The starting design is a 75-residue minibinder that lays its second and third helices against thioredoxin from Hyphomicrobium. All structures and binding effects described here are computed rather than measured, and may be mistaken.

Target sequence: MLALASNAQAAELIMVRQTGCSWCALWDREIGPIYPVSDEGRFAPLRHIDLRAPLPSFITKPVTVTPTFILVEDDREIGRITGYPGETFFWGMLSEIFELSSFGQNKPS

Starting binder sequence: DDLDDLLAGFDEDEREMFRQMVDVYERTRDKLGLSSSEQLRELERFFERYRAENPEKAAASRAVLEEFLRRLRAQ

Predicted complex (target, then binder):
């Protein structure tokens, strides 16, 4: 049990998705079981928003491709991943946008 | 550059997706080298799925894949 008592989870990873999205289903199979227990997932819990639903108002760039992943922290869009390019590419892209957030700056060293 | 010309026929979000894929691929290839066969298979699978779901953009997407492969070889 890693107890990071001062770790405030103010960030979220928004997954914009829709019914019938084959790329979303692929993500659910390949990443979905792993993300919640990853360091990234513990820092920024996943939140699903349907493509037809409104995004939080601070997200001003529209989404037309599903899935689209948006890292938000303190009511700001930190970065996004448009589409799902496969498992290896996804983790690489995720790591890069997470480095722009408090995740990249909150290391104990 | 050649990538921007190839992407002109795609939607704005699709152009962003392809640029992100190129950027990540270029940054990680030096660390992984030619031993990144799994990344290459994933790249090919991605474009196969894309063409199946977007047949009207099949030729354009093949050109994007070929540009990906050309950039891999340029190192």
């Amino acid at each position: 049990m890693l107890a990071l008592a001062s770790n405030a989870q103010a960030a979220e990873l928004i997954m914009v998705r829709q019914t019938g999205c084959s790329w979303c289903a692929l993500w659910d199979r390949e990443i979905g079981p792993i993300y919640p227990v990853s360091d990234e997932g513990r820092f920024a819990p996943l939140r699903h928003i349907d493509l037809r639903a409104p995004l939080p108002s601070f997200i001003t760039k529209p989404v037309t491709v599903t899935p689209t992943f948006i890292l938000v922290e303190d009511d700001r869009e930190i970065g996004r991943i448009t589409g799902y390019p496969g498992e290896t590419f996804f983790w690489g892209m995720l790591s890069e946008i997470f480095e722009l957030s408090s995740f990249g700056q909150n290391k104990p060293s | 550059d050649d990538l921007d010309d190839l992407l002109a026929g795609f939607d704005e979000d699709e152009r962003e997706m392809f640029r992100q894929m190129v950027d990540v691929y270029e940054r990680t290839r030096d660390k992984l080298g030619l031993s990144s066969s799994e990344q290459l298979r994933e790249l090919e699978r991605f474009f196969e799925r894309y063409r199946a779901e977007n047949p009207e953009k099949a030729a354009a997407s093949r050109a994007v894949l070929e540009e990906f492969l050309r950039r891999l070889r340029a190192q």

Binder helix 2 runs from the target loop carrying K61, T64 and V65, across the strand at R80 to T82, to the helix bearing F89, M93 and E96. Binder helix 3 meets target S22 and W23 and the stretch from P85 to F89. Each mutant is made from and compared with the running best, initially this design. Substitutions always refer to the binder.

## Mutant 1

Q: Binder R49 rests against target W23, which its neighbor Y50 only grazes. What does R49Q+Y50W do?

A: Predicted affinity increases greatly, and both substitutions are carried forward. Q49 keeps the contact with target W23 and adds a hydrogen bond to S22, while W50 still only grazes W23. Binder R45 also gains a hydrogen bond to the target's P85 backbone. The added bonds may explain the gain, but neither substitution is tested alone.

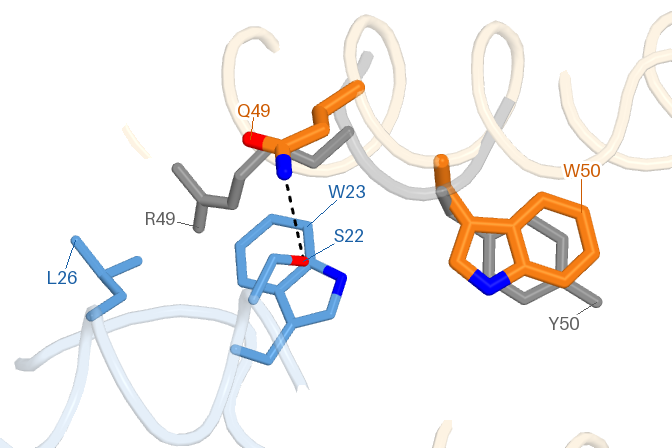
R49Q+Y50W beside target S22, W23 and L26, with old side chains gray, new ones orange and target residues blue. Each close-up shows one of several predicted models, with close polar atoms joined by dashes; the description keeps to bonds found in a majority of the models.

## Mutant 2

Q: What follows from E16K+E53F, where binder E16 lies against target T82 and binder E53 hydrogen-bonds to target S22 and W23?

A: The mutant is predicted to bind far worse and is dropped. The binder shifts, K16 finds no lasting contact, and F53 moves onto target V65. Phenylalanine cannot make glutamate's hydrogen bonds, and lysine may be unwelcome near target K61, so either could contribute.

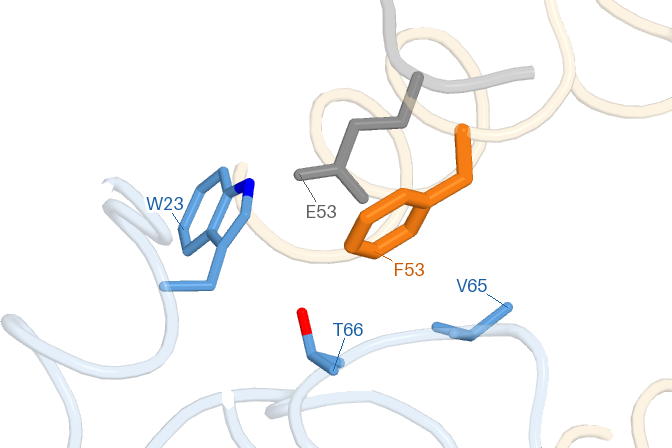
E53F with target W23, V65 and T66, the old binder overlaid on the new pose.

## Mutant 3

Q: Binder D13 hydrogen-bonds to target T64 and V65, whereas binder E12 and E38 have no regular partners. How does E12D+D13G+E38R fare?

A: It is predicted to improve binding and becomes the running best. R38 forms a salt bridge with target E87, G13 gives up the hydrogen bonds, and D12 stays off the interface. The new charge pair plausibly helps, and the bonds to the loop appear dispensable.

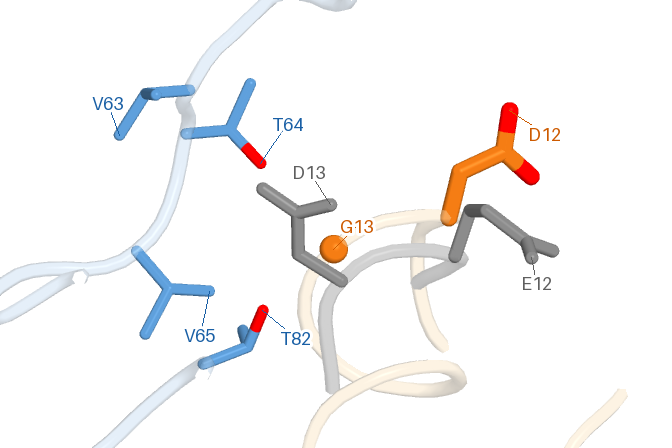
D13G and E12D near target V63, T64, V65 and T82.

## Mutant 4

Q: Binder E42 sits against target G86 and hydrogen-bonds to T88, while binder F46 rests on target W23 and P85. What about E42Q+F46L?

A: Predicted affinity decreases sharply, so the running best stands. Q42 only brushes the target, although L46 reaches target W23, Y84, P85 and G86. Touching more residues apparently does not compensate for losing a carboxylate and an aromatic ring.

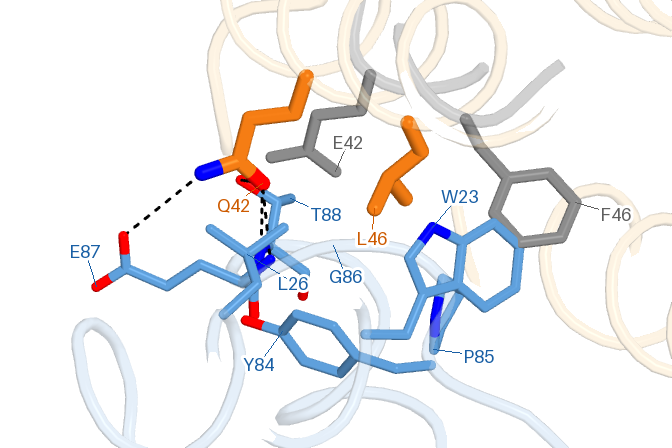
E42Q+F46L with target W23, L26 and Y84 through T88.

## Mutant 5

Q: What happens when F46W alone enlarges the ring lying on target W23 and P85?

A: The substitution is predicted to impair binding and is not kept. W46 retains both contacts and adds a hydrogen bond to the target's Y84 backbone. However, binder E42 loses its packing against target G86 and T88, and binder R45 loses a salt bridge to target E30. The larger ring may unsettle its neighbors.

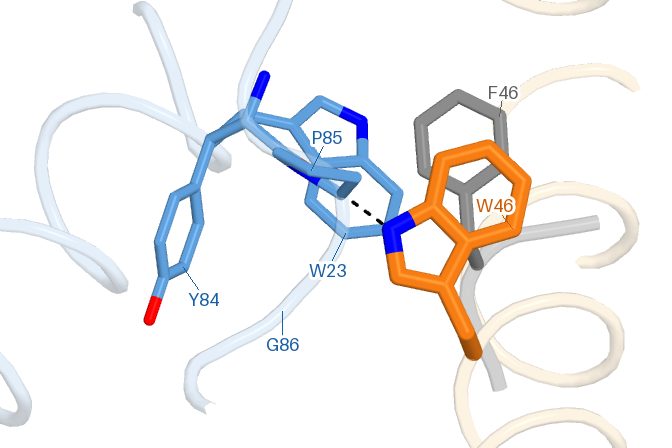
F46W among target W23, Y84, P85 and G86.

## Mutant 6

Q: Binder Q20 hydrogen-bonds to the target backbone at R80 and T82 and touches M93. Binder Q39 skims target T88 and F89, and binder W50 now leans on target W23. What does Q20V+Q39S+W50I bring?

A: The combination is predicted to be severely damaging and is discarded. No reliable binding arrangement emerges, so contacts cannot identify the cause. Valine cannot supply glutamine's side-chain hydrogen bonds, but all three side chains shrink at once.

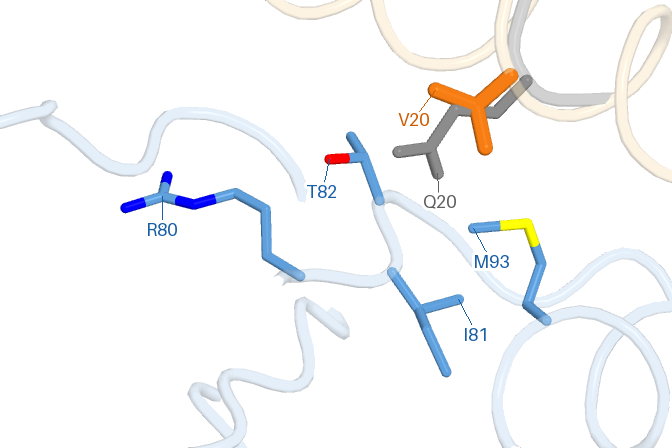
Q20V overlaid on the earlier pose, near target R80, I81, T82 and M93.

## Mutant 7

Q: How does L43Q+F46D turn out, given that binder L43 contacts target F89 and binder F46 covers target W23 and P85?

A: It is predicted to bind much worse and is set aside. The binder cannot be placed with confidence. Putting polar side chains, one of them charged, against these rings probably removes favorable hydrophobic burial.

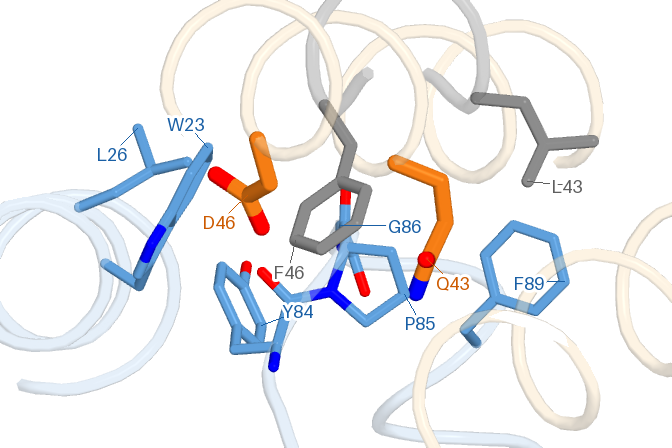
L43Q+F46D overlaid on the earlier pose, with target W23, P85 and F89.

## Mutant 8

Q: Binder Q39 lightly touches target T88 and F89, and binder E53 hydrogen-bonds to target S22. What is the effect of Q39S+E53H?

A: Predicted affinity decreases steeply, and neither substitution is retained. S39 keeps the light contacts, and H53 still bonds to target S22. Binder E42 loses its packing on target G86 and sits near the like-charged E87, which may hurt, but the contacts do not clearly explain so large a loss.

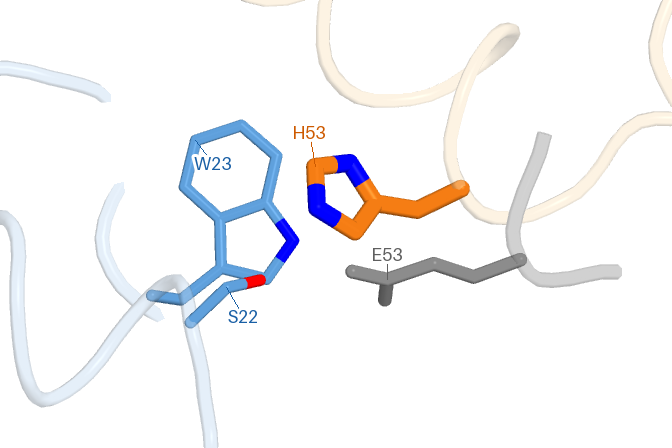
E53H beside target S22 and W23.

## Mutant 9

Q: Binder E14 grazes target V65, binder E42 bonds to target T88, and binder F46 lies on target W23 and P85. What comes of E14K+E42K+F46L?

A: It is predicted to impair binding heavily, leaving the running best unchanged. No dependable pose is found. Lysine cannot accept hydrogen bonds as E42 can, a plausible cost alongside the loss of the ring at position 46.

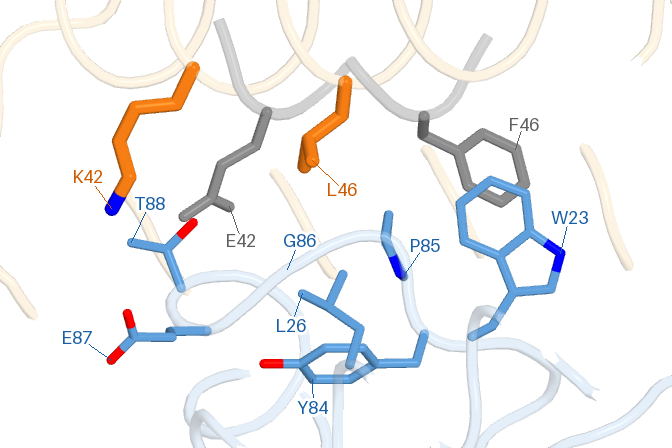
E42K and F46L overlaid on the earlier pose, with target W23 and Y84 through T88.

## Mutant 10

Q: What does Q20G+V24A do, when binder Q20 bonds to the target's R80 and T82 backbone and binder V24 nestles against target F89 and M93?

A: The pair is predicted to be tolerated, with binding about unchanged, and the running best stays. G20 loses the hydrogen bonds, A24 still meets target M93, and binder Q39 and E42 gain packing on target F89. That packing may compensate, or the lost bonds may be worth little more than bonds to water.

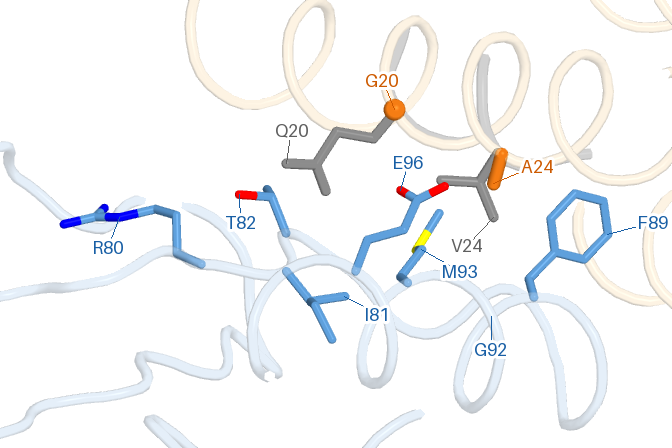
Q20G+V24A facing target R80, T82, F89 and M93.

## Mutant 11

Q: Binder R27 forms a salt bridge with target E96, and binder F46 contacts target W23 and P85. How does R27Y+F46L compare?

A: This mutant is predicted to bind far worse and is dropped. Its placement is uncertain. Tyrosine lacks the charge to pair with target E96, but F46L has also featured in other large losses, so the cause cannot be assigned.

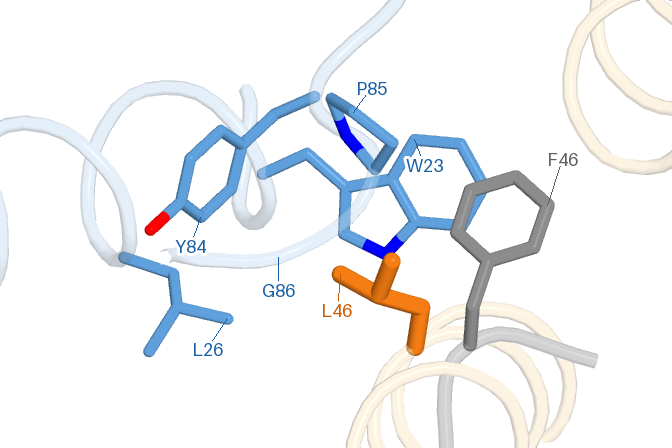
F46L near target W23, L26, Y84, P85 and G86.

## Mutant 12

Q: What about T28I+F46E, with binder T28 just reaching target T88 and G92, and binder F46 set against target W23 and P85?

A: Predicted affinity decreases greatly, and the running best holds. No convincing complex forms. Burying a carboxylate against tryptophan and proline is probably costly, although T28I may contribute.

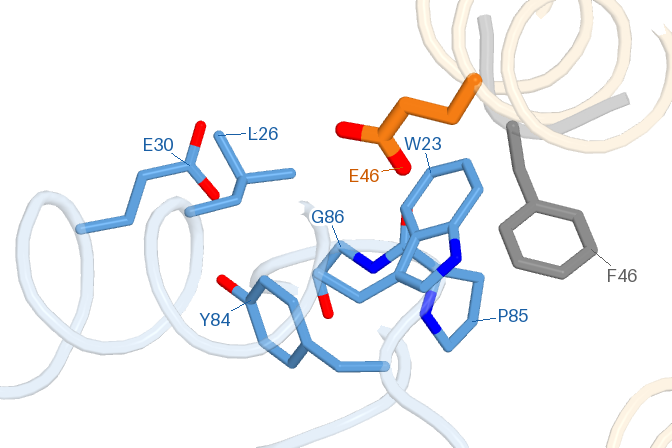
F46E overlaid on the earlier pose, near target W23, L26, E30 and P85.

## Mutant 13

Q: Binder Y25, E42 and F46 contact target F89, T88 and W23, respectively. What results from Y25V+E42V+F46G?

A: The set is predicted to be highly damaging and is not adopted. The binder has no trustworthy pose. Removing two rings and a hydrogen-bonding group likely strips away too much interface, and glycine may also weaken helix 3.

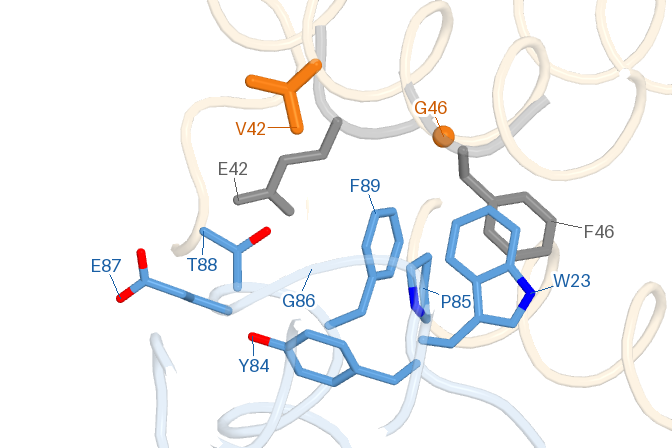
E42V and F46G overlaid on the earlier pose, with target W23 and Y84 through F89.

## Mutant 14

Q: Binder L43 rests against target F89. What does L43M do?

A: It is predicted to be advantageous and joins the running best. M43 itself makes no consistent target contact, but binder E42 gains a hydrogen bond to the target's F89 backbone. The benefit may be indirect, with the flexible, unbranched methionine letting its neighbor settle.

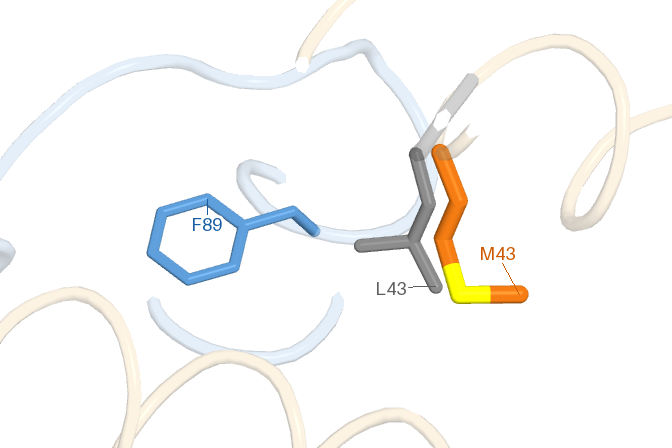
L43M beside target F89.

## Mutant 15

Q: Binder E42 now hydrogen-bonds to the target backbone at E87, T88 and F89, and to the T88 side chain. How does E42D fare?

A: Predicted affinity decreases sharply, so glutamate stays. D42 keeps only the bond to the target's T88 side chain, and binder R45 loses its bond to target P85. Because the charge is unchanged, reach seems decisive: aspartate is one carbon shorter and misses the backbone at the start of this target helix.

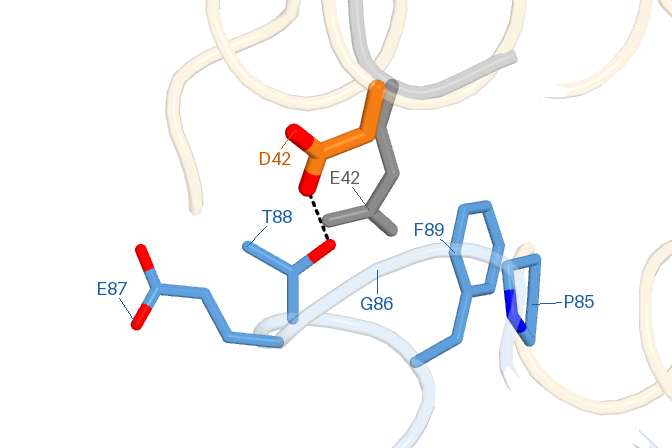
E42D facing target P85 through F89.

## Mutant 16

Q: Binder E16 forms a salt bridge with target K61 and touches T82, while binder E53 bonds to target S22. What follows from E16F+E53F?

A: The pair is predicted to impair binding severely and is discarded. No reliable placement is found. Phenylalanine can replace neither polar interaction, which may loosen both ends of the interface.

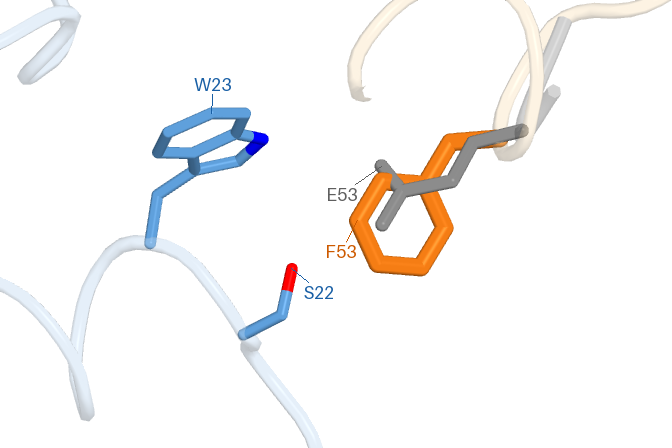
E53F overlaid on the earlier pose, beside target S22 and W23.

## Mutant 17

Q: Binder V22 has no persistent target contact, and binder Y25 lies against target F89. What is the effect of V22L+Y25L?

A: The mutant is predicted to bind better, and both leucines are carried forward. L22 stays off the target, while L25 keeps the contact with target F89. Binder Q39, E42 and M43 now also pack against F89, although Q20 leaves it and E42 loses its bond to that residue's backbone. The smaller side chain at 25 may let helix 3 close around the ring, but V22L could also matter.

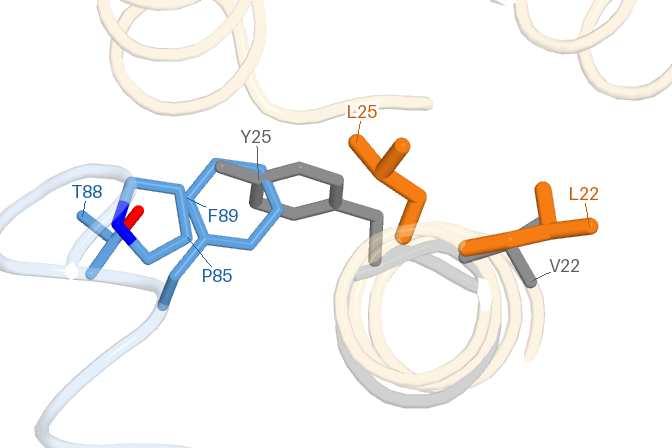
V22L+Y25L near target P85, T88 and F89.

## Mutant 18

Q: How does M21F+Q39L compare, given that binder M21 touches target P85 and F89, and binder Q39 touches target T88 and F89?

A: Predicted affinity decreases, and the pair is left out. Both new side chains keep the same partners, but binder Q20, L25 and R38 lose packing, despite gains at E42, M43 and R45. A rigid ring at 21 may crowd the space around target F89.

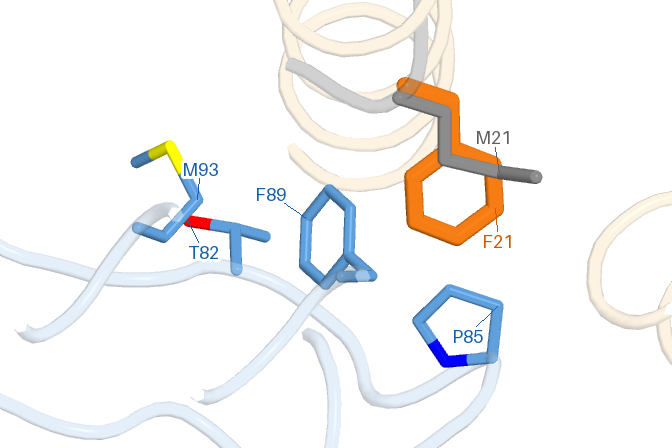
M21F among target T82, P85, F89 and M93.

## Mutant 19

Q: Binder M21 meets target P85 and F89, and binder F46 meets target W23 and P85. What does M21I+F46Y do?

A: It is predicted to bind much worse and is not kept. Those contacts persist, Y46 adds target Y84, and binder Q39 loses its packing on target T88. These small changes do not explain the loss, though isoleucine's branching or burial of the tyrosine hydroxyl could be responsible.

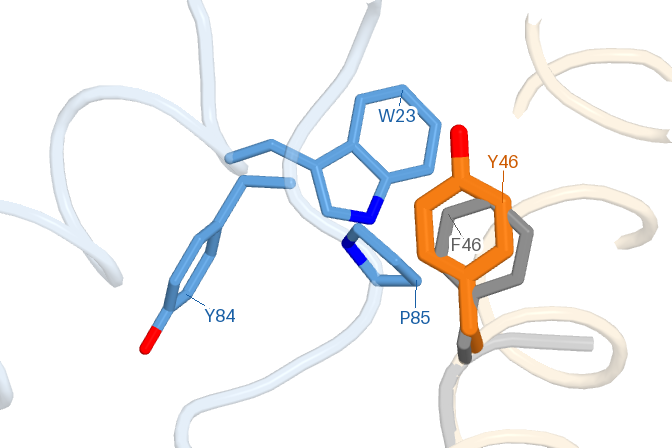
F46Y beside target W23, Y84 and P85.

## The final design

The overall best is mutant 17, which carries E12D+D13G+V22L+Y25L+E38R+L43M+R49Q+Y50W. It is predicted to bind far better than the starting design, with a confidently modelled interface.

Final binder sequence: DDLDDLLAGFDDGEREMFRQMLDVLERTRDKLGLSSSRQLREMERFFEQWRAENPEKAAASRAVLEEFLRRLRAQ

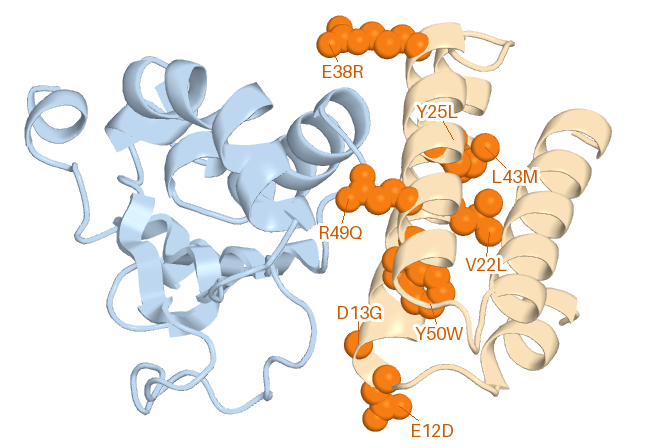
The final complex, with the target pale blue, the binder pale orange and side chains that differ from the start as orange spheres.

## What this target wants

The predictions favor a hydrophobic center over target W23, P85 and F89. Phenylalanine suits binder position 46: every mutant replacing it is predicted to bind worse, though only tryptophan is tested alone. Around target F89, the favored arrangement uses moderately sized nonpolar side chains at binder positions 21, 24, 25 and 43, alongside Q39.

Among polar contacts, the clearest preference is glutamate at binder position 42, long enough to reach the target backbone at E87 and T88. Combined substitutions also support binder R38 opposite target E87, and binder Q49, W50 and E53 near target S22 and W23. Binder E16 and R27 complement target K61 and E96, though their individual worth is untested. The hydrogen bonds from binder positions 13 and 20 appear expendable.

The predictions argue against shortening or neutralizing binder E42, placing charge or extra bulk at position 46, and putting rings at 53. They favor a snug fit that preserves neighboring interactions over an extra contact that disturbs them.